# Redesigning a nanobody against a DUF488 domain-containing protein

The target is a DUF488 domain-containing protein: MGIRIVRLGSERSPDEGPRIGTVRRPPRGVPRTEFARQNWYDLWYPNLAPSVETMKLGQQAGDAAKWQIFAKRFLAEMRQPDAARTIALLATLSHHANFSLGCYCQDESRCHRSILRTLLKDCQASILS

The starting nanobody, numbered sequentially along its chain: QVQLQESGGGLVQAGGSLRLSCAASGTISRLYLMGWYRQAPGKEREFVATILGADGINYADSVKGRFTISRDNAKNTVYLQMNSLKPEDTAVYYCAVYAPSRSNPYRFTDYWGQGTQVTVSS

Backbone model:
């Protein structure tokens, strides 16, 4: 049982379970009825995505120095009560169910899903990949 | 209240190695972003390396492959192993942690150490 950290739009793993889109915006040009079929996500959950302001910093993060500024802002946002409690909840559930969290970026190391991976690990989540 | 103290700086010849340590006093969470920054004379302070938890490591391009950041949570200490040192690495190195402010636990701020001098001679 566990969480997979995935890129939205990628092929589903066997027994992946529900795919949760931790993104602010839906995929461009895709009808809502196609989101699950095209492997974008089964559930939209923007509460674990960067705010609009923090996304602007990430859009400018072309190097490691700018990335660390984005990471600081996103970390502060994920420490707010609702986000922090959600992360703890998902970490607990990961021992009893399979599901995935994802975002659009190709490179996980420059995407907020890498920070979510770290926060889930700190909450003792079962992380498969 | 977080207080940070760097140690391990000094004078070394180019190609040499140094290991910096940053001891934190007070309560430090694994969820706090910790790292190293440096400032050469006449230049702005620049990012060197950060660590979040066990796996969230990020390096400046100029030090990647030569420097290694690590963390010992039991000792509340972060380290910077610096290998293949170059004269352009000469700077005051500052340890920092990004953590909740004293006045508002939902607002984060940087806490800084006093710095340790690293000088790399040619």
């Amino acid at each position: 049982m566990g969480i997979r950290i995935v890129r939205l739009g990628s092929e589903r793993s066997p027994d992946e379970g529900p795919r949760i889109g931790t993104v602010r915006r839906p995929p461009r040009g895709v009808p809502r009825t196609e989101f699950a079929r095209q492997n974008w996500y089964d559930l939209w959950y923007p509460n674990l995505a960067p705010s609009v302001e923090t996304m602007k910093l990430g859009q400018q993060a072309g190097d490691a120095a700018k990335w660390q500024i984005f990471a600081k802002r996103f970390l502060a946002e994920m420490r707010q009560p609702d986000a922090a409690r959600t992360i703890a909840l998902l970490a607990t559930l990961s021992h009893h169910a399979n599901f995935s969290l994802g975002c659009y970026c190709q490179d996980e190391s420059r995407c907020h899903r890498s920070i979510l991976r770290t926060l889930l690990k700190d909450c003792q989540a079962s992380i498969l990949s | 209240q977080v207080q940070l103290q760097e140690s391990g700086g000094g004078l070394v010849q180019a190609g040499g190695s140094l290991r910096l340590s940053c001891a934190a006093s007070g309560t430090i969470s694994r969820l706090y972003l910790m790292g190293w920054y440096r400032q050469a004379p006449g230049k702005e302070r620049e990012f060197v390396a950060t660590i979040l938890g066990a796996d969230g490591i990020n390096y400046a391009d100029s030090v990647k492959g030569r420097f290694t950041i690590s963390r010992d949570n039991a000792k509340n200490t972060v380290y910077l192993q610096m290998n293949s040192l170059k004269p352009e690495d000469t700077a005051v190195y500052y340890c920092a942690v990004y953590a909740p402010s004293r006045s508002n636990p939902y607002r984060f701020t940087d806490y800084w150490g006093q710095g340790t001098q690293v000088t790399v001679s040619s």

All structures here are computed models, and all binding outcomes are predictions, not measurements.

## CDR2 and CDR3 against the target's helices

The first step combined Tyr59Gly in CDR2 with Tyr98Phe and Phe108Val in CDR3, and predicted binding was essentially unchanged. Position 59 still only grazed target Ala64, and Phe98 kept tyrosine's contact with target Lys72. The smaller Val108 left target Ala76 and Arg79 for Lys72. The starting design remained the incumbent, the best so far.

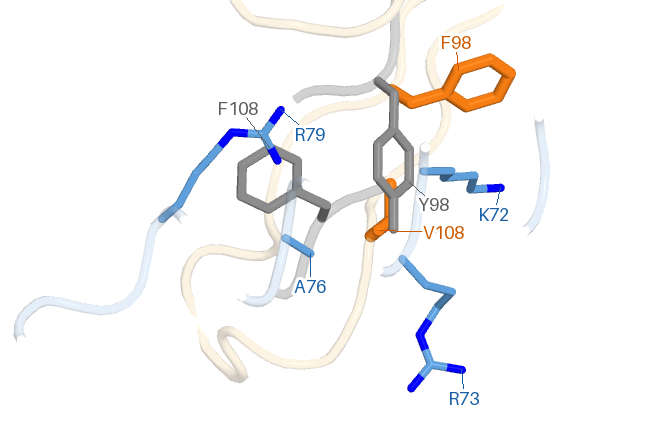
Tyr98Phe and Phe108Val near target Lys72, Ala76 and Arg79, with old side chains gray, new ones orange and target residues blue. In every panel, a dashed line is a polar contact in that particular model; the text goes by what most predictions agree on, which may be fewer bonds.

With Gly53Gln and Asp55Trp in CDR2, the modelled interaction got much weaker. Gly53 had brushed target Thr118, and Asp55 had formed a salt bridge with target Lys121. The variant could not be placed reliably, so crowding by the larger side chains is only a guess.

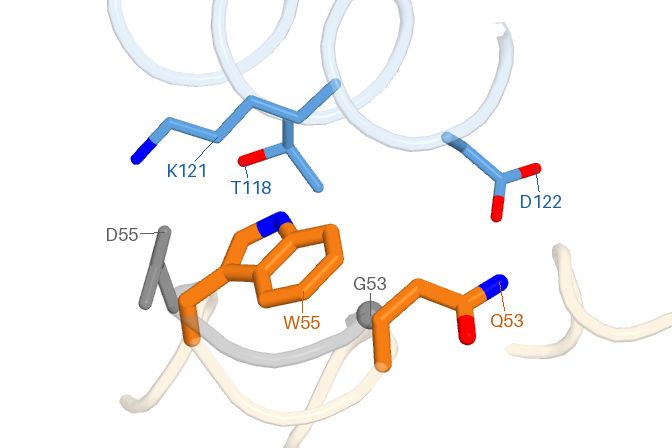
Gly53Gln and Asp55Trp with target Thr118, Lys121 and Asp122.

Next came Thr50Leu in CDR2, Tyr98Asp and Phe108Glu, with a strongly negative predicted effect. The binder shifted: Leu50 settled against target Gln68, and Asp98 traded contact with target Lys72 for a salt bridge to Arg79. Glu108 hardly reached Lys72, whereas phenylalanine had covered Ala76 and Arg79. The new charge pair apparently could not replace the aromatic packing.

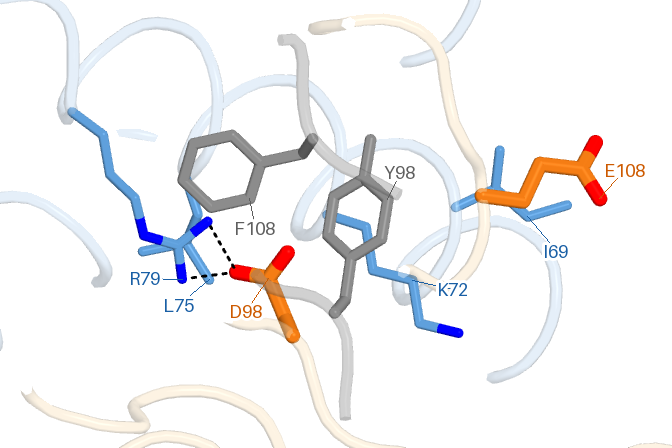
Tyr98Asp and Phe108Glu near target Lys72, Leu75 and Arg79, with the old binder laid onto the new pose.

A variant carrying Asn104Asp and Phe108Leu in CDR3 was predicted to bind better and became the incumbent. Neither residue at 104 held a steady contact. Leu108 kept target Ala76 and Arg79 and added Leu75, suggesting a good nonpolar fit to this helix, though the two changes were not tested apart. New hydrogen bonds also joined binder Asn58 to target Arg110 and the binder's Pro105 backbone to Arg79.

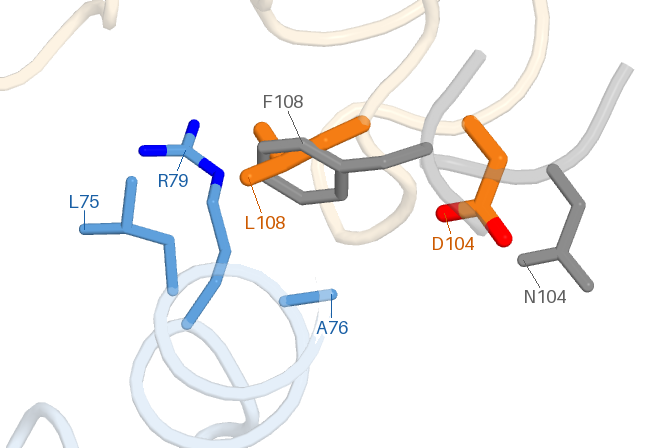
Asn104Asp and Phe108Leu with target Leu75, Ala76 and Arg79.

## The CDR loops around target Lys72, Arg79 and Asp122

Leu31Val in CDR1, together with Tyr106Phe and Leu108Ile in CDR3, weakened the modelled interaction sharply. Val31 lost leucine's contact with target Asp122. Phe106 lay against target Arg79, Gln80 and Pro81 but lacked Tyr106's backbone hydrogen bond to Gln80, while Ile108 kept leucine's partners. Binder Asn58 also left target Trp67. No single loss clearly explains so large a drop.

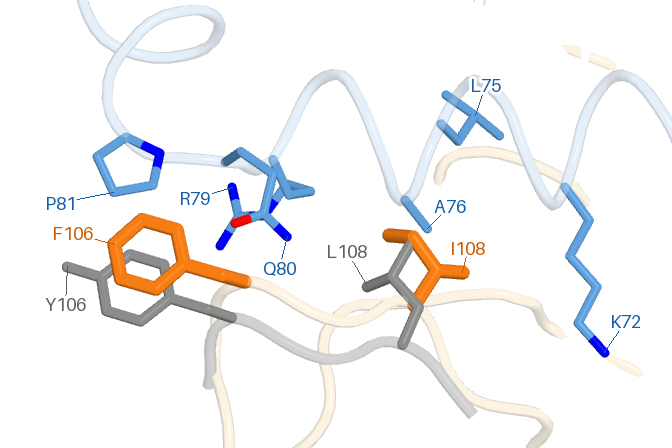
Tyr106Phe and Leu108Ile near target Leu75, Arg79, Gln80 and Pro81.

The predicted effect of Leu33Tyr, Leu52Ser and Pro100Tyr, one change in each CDR, was heavily negative. Leu33 had touched target Lys72, Leu52 had met Leu75, Ile115 and Thr118, and Pro100 had rested on Arg79. No trustworthy arrangement emerged. Serine may have left a gap, or the tyrosines may have been too bulky.

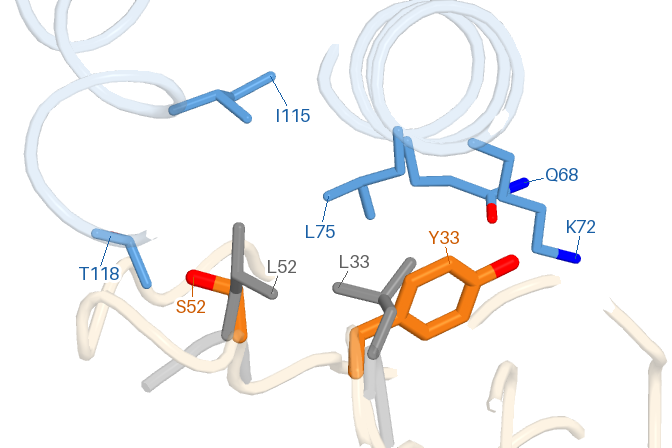
Leu33Tyr and Leu52Ser laid onto the earlier design's pose, near target Lys72, Leu75, Ile115 and Thr118.

Ser29Phe in CDR1 and Ala54Gly in CDR2 made no appreciable difference to the prediction, and the incumbent stayed. Ser29 had only skimmed target Asp122. Phe29 found no stable partner, nor did either residue at 54, so both positions seemed peripheral in this design.

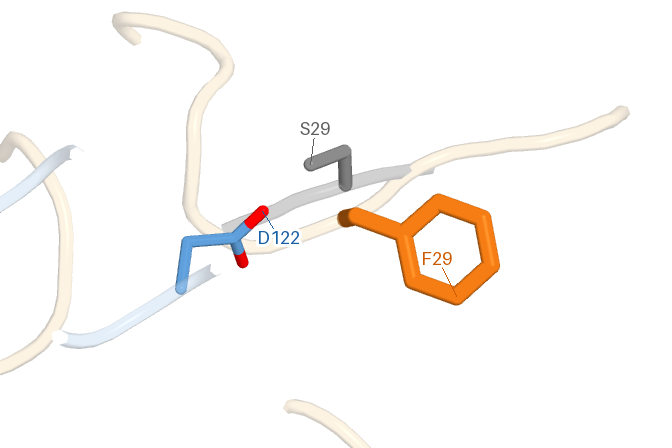
Ser29Phe with target Asp122.

After Tyr98Glu and Leu108Lys, the nanobody was predicted to bind far worse. Tyr98 had lain against target Lys72, and Leu108 against Leu75, Ala76 and Arg79. The variant had no dependable placement. Both changes put charge where packing had been, and lysine might also have been repelled by this basic helix.

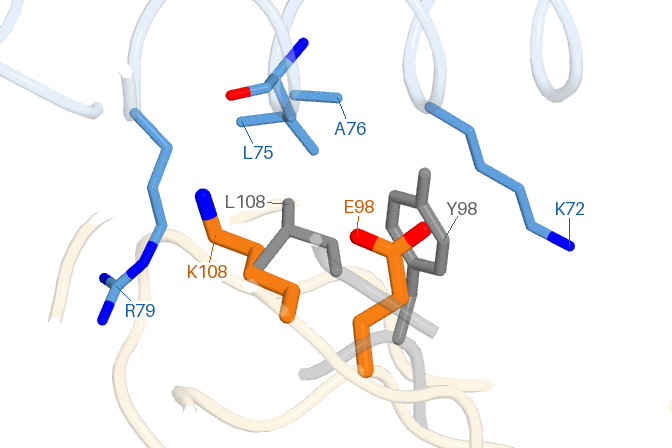
Tyr98Glu and Leu108Lys laid onto the earlier design's pose, near target Lys72, Leu75 and Arg79.

Pairing Tyr98Asp with Pro105Asp in CDR3 had a severely negative predicted effect. Tyr98's contact with target Lys72 and Pro105's backbone hydrogen bond to Arg79 gave way to an uncertain complex. Aspartate offers little packing surface, and removing proline may have loosened the loop.

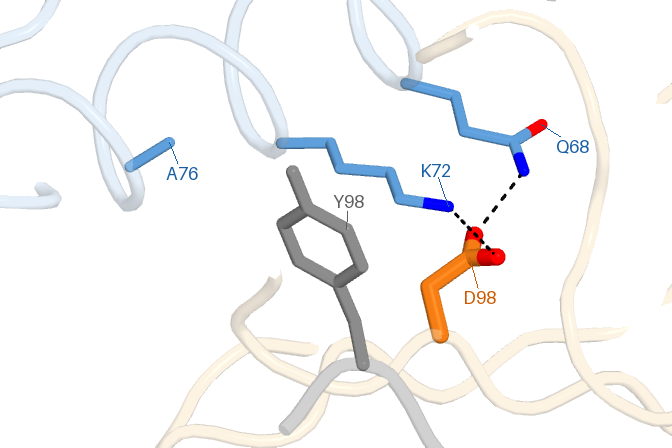
Tyr98Asp with target Gln68, Lys72 and Ala76.

Modelled binding held about level with Ser29Thr, Leu31Ile and Tyr106Leu, which were not carried forward. Thr29 and Ile31 both lost touch with target Asp122. Leu106 kept target Pro81 but not the backbone hydrogen bond to Gln80, while binder Tyr32 gained a hydrogen bond to Arg79. The lost contacts were apparently dispensable here, or offset by that gain.

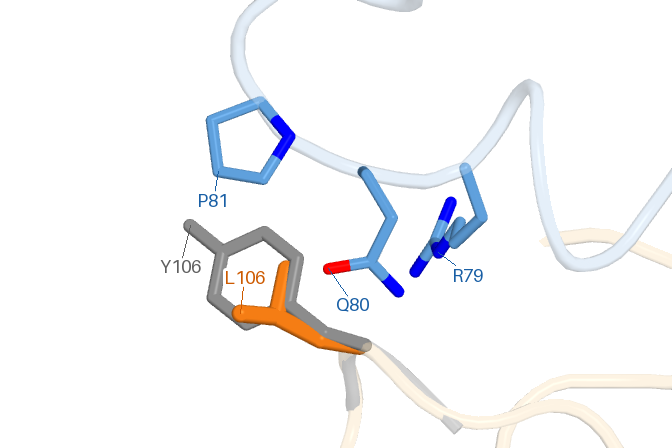
Tyr106Leu with target Arg79, Gln80 and Pro81.

The following step joined Leu31Val, Asn58Leu in CDR2 and Tyr98Asp, and the modelled interaction became far weaker. Val31 kept target Asp122 and added Leu119 and a backbone hydrogen bond to Arg79, while Asp98 formed a salt bridge with Lys72. Leu58 still touched target Ala64 and Trp67, but could not make asparagine's hydrogen bonds to Arg110 and the Ala64 backbone. The backbone bonds from binder Pro105 and Tyr106 vanished too. These losses plausibly outweighed the gains.

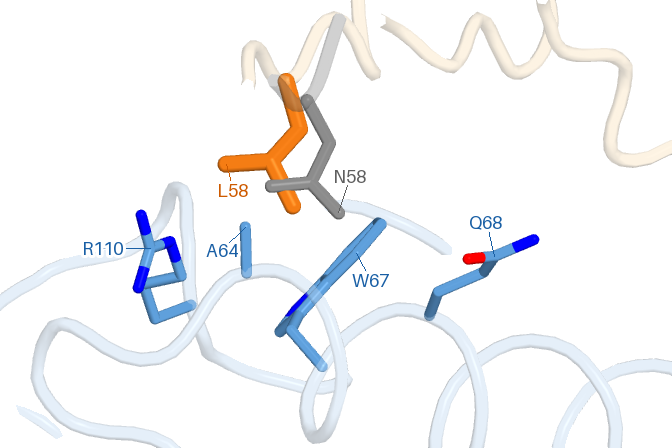
Asn58Leu with target Ala64, Trp67, Gln68 and Arg110.

With Tyr98Phe and Tyr106Phe, the design was predicted to bind much worse. The tyrosines had engaged target Lys72 and Gln80/Pro81 respectively, and removing their hydroxyls left no convincing complex. Tyr98Phe had been tolerated in the first step, which casts some suspicion on Phe106 or the combination, but the contacts do not explain the result.

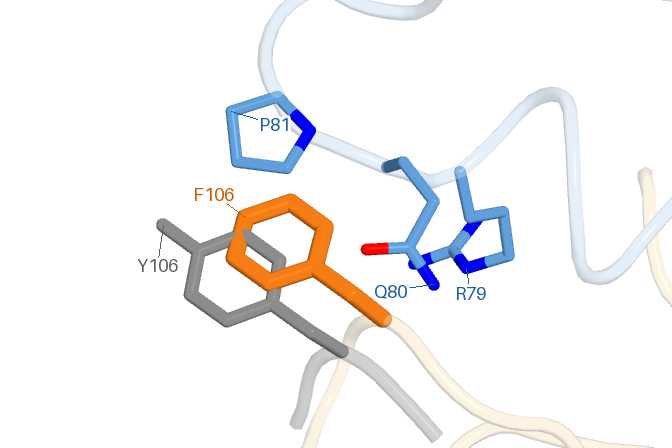
Tyr106Phe with target Arg79, Gln80 and Pro81.

## The surface around target Ser114 and Thr118

Gly53Leu, Asp55Gly and Gly56Thr in CDR2 had a positive predicted effect, giving a new incumbent. Leu53 pressed against target Thr118 and Asp122, where glycine had scarcely reached Thr118. Thr56 met target Ser109 and Ser114, where glycine had had no steady partner. Binder Ala54 gained contact with target Arg117 and a backbone hydrogen bond to Thr118. Gly55 gave up the Lys121 salt bridge, but its flexibility may have let the loop lie closer.

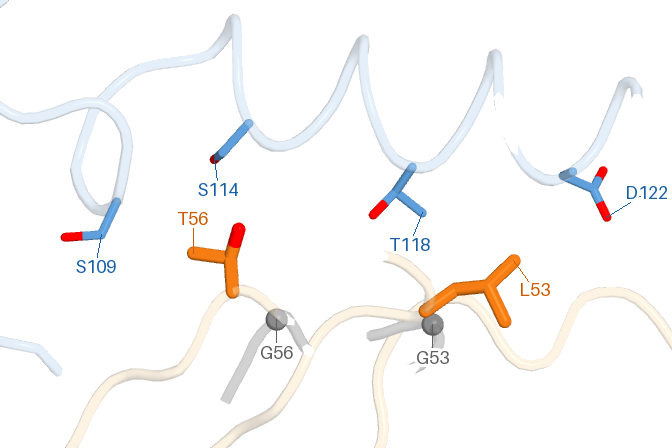
Gly53Leu and Gly56Thr with target Ser109, Ser114, Thr118 and Asp122.

The modelled interaction got drastically weaker with Tyr32Arg in CDR1, Leu52Arg and Leu108His. Tyr32 had spanned target Leu75, Thr118, Leu119 and Asp122, hydrogen bonding to Arg79 and Asp122. Leu52 had touched Ser114, Ile115 and Thr118, and Leu108 had touched Leu75 and Arg79. The variant's position was unresolved, perhaps because arginine is costly to bury on this partly nonpolar surface.

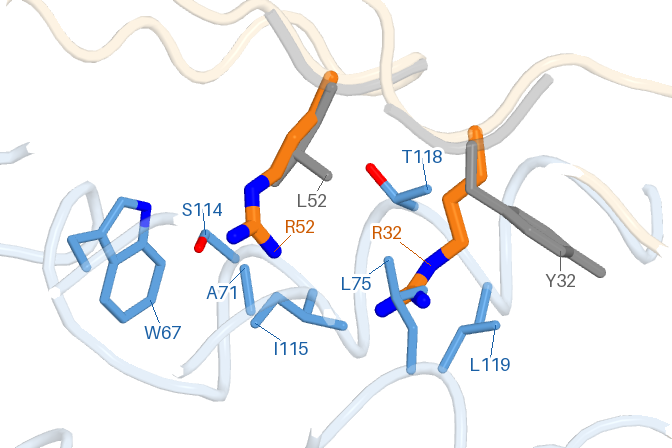
Tyr32Arg and Leu52Arg laid onto the earlier design's pose, near target Leu75, Ile115, Thr118 and Leu119.

Leu52Gln and Ile57Thr in CDR2 strengthened the modelled interaction and were kept. Gln52 gave up target Ile115 but hydrogen bonded to Ser114 and Thr118, whose hydroxyls suit a neutral amide. Thr57, like isoleucine, only brushed target Ser109. Binder Thr50 took over from Tyr37 in hydrogen bonding to target Gln68, and binder Leu33 moved from Lys72 to Leu75. Gln52 is the likelier contributor, though it was not tested alone.

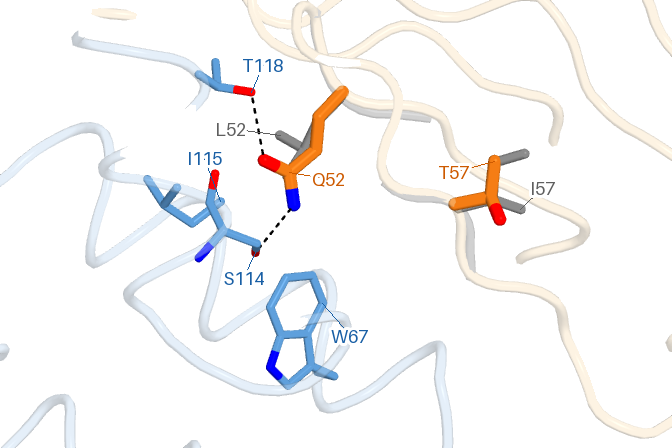
Leu52Gln and Ile57Thr with target Trp67, Ser114, Ile115 and Thr118.

## The whole interface

The best design carried Leu52Gln, Gly53Leu, Asp55Gly, Gly56Thr, Ile57Thr, Asn104Asp and Phe108Leu. Its interface was confidently modelled, and it was predicted to bind far better than the starting nanobody.

Its sequence: QVQLQESGGGLVQAGGSLRLSCAASGTISRLYLMGWYRQAPGKEREFVATIQLAGTTNYADSVKGRFTISRDNAKNTVYLQMNSLKPEDTAVYYCAVYAPSRSDPYRLTDYWGQGTQVTVSS

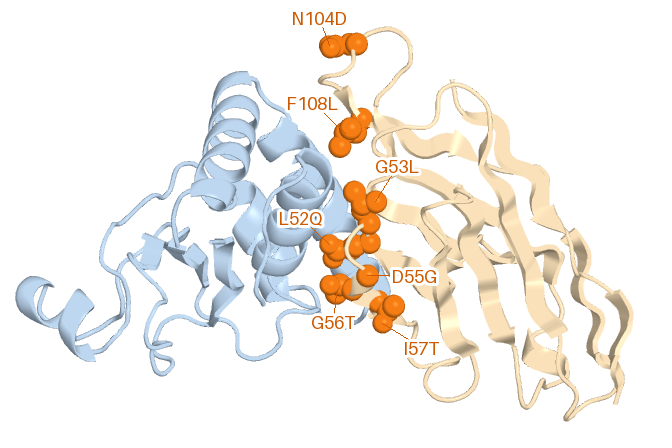
The final complex, with the target pale blue, the binder pale orange and side chains that differ from the start as orange spheres.

Along the target helix bearing Lys72, Leu75 and Arg79, the predictions favor packing from uncharged binder side chains: an aromatic ring at 98 and leucines at 33 and 108, with the Pro105 backbone bonding to Arg79. Binder Tyr32 linked this helix to the one bearing Thr118 and Asp122, using both ring and hydroxyl. Framework Phe47 covered target Ala64, Ala65 and Gln68, while binder Arg30 and Asp110 formed salt bridges with Asp122 and Lys72 respectively.

In CDR2, the predictions favor a close fit with neutral hydrogen bonding: Thr50 to target Gln68, Gln52 to Ser114 and Thr118, and Asn58 to Arg110 and the Ser109 backbone. Leu53, Ala54 and Thr56 supplied packing, alongside a flexible Gly55.

They argue against acids at binder position 98, even when a salt bridge forms, and against charge at 108. Valine at 31 and phenylalanine at 106 also appeared only in variants predicted to bind much worse. Since every step combined changes, these are patterns rather than verdicts on single residues.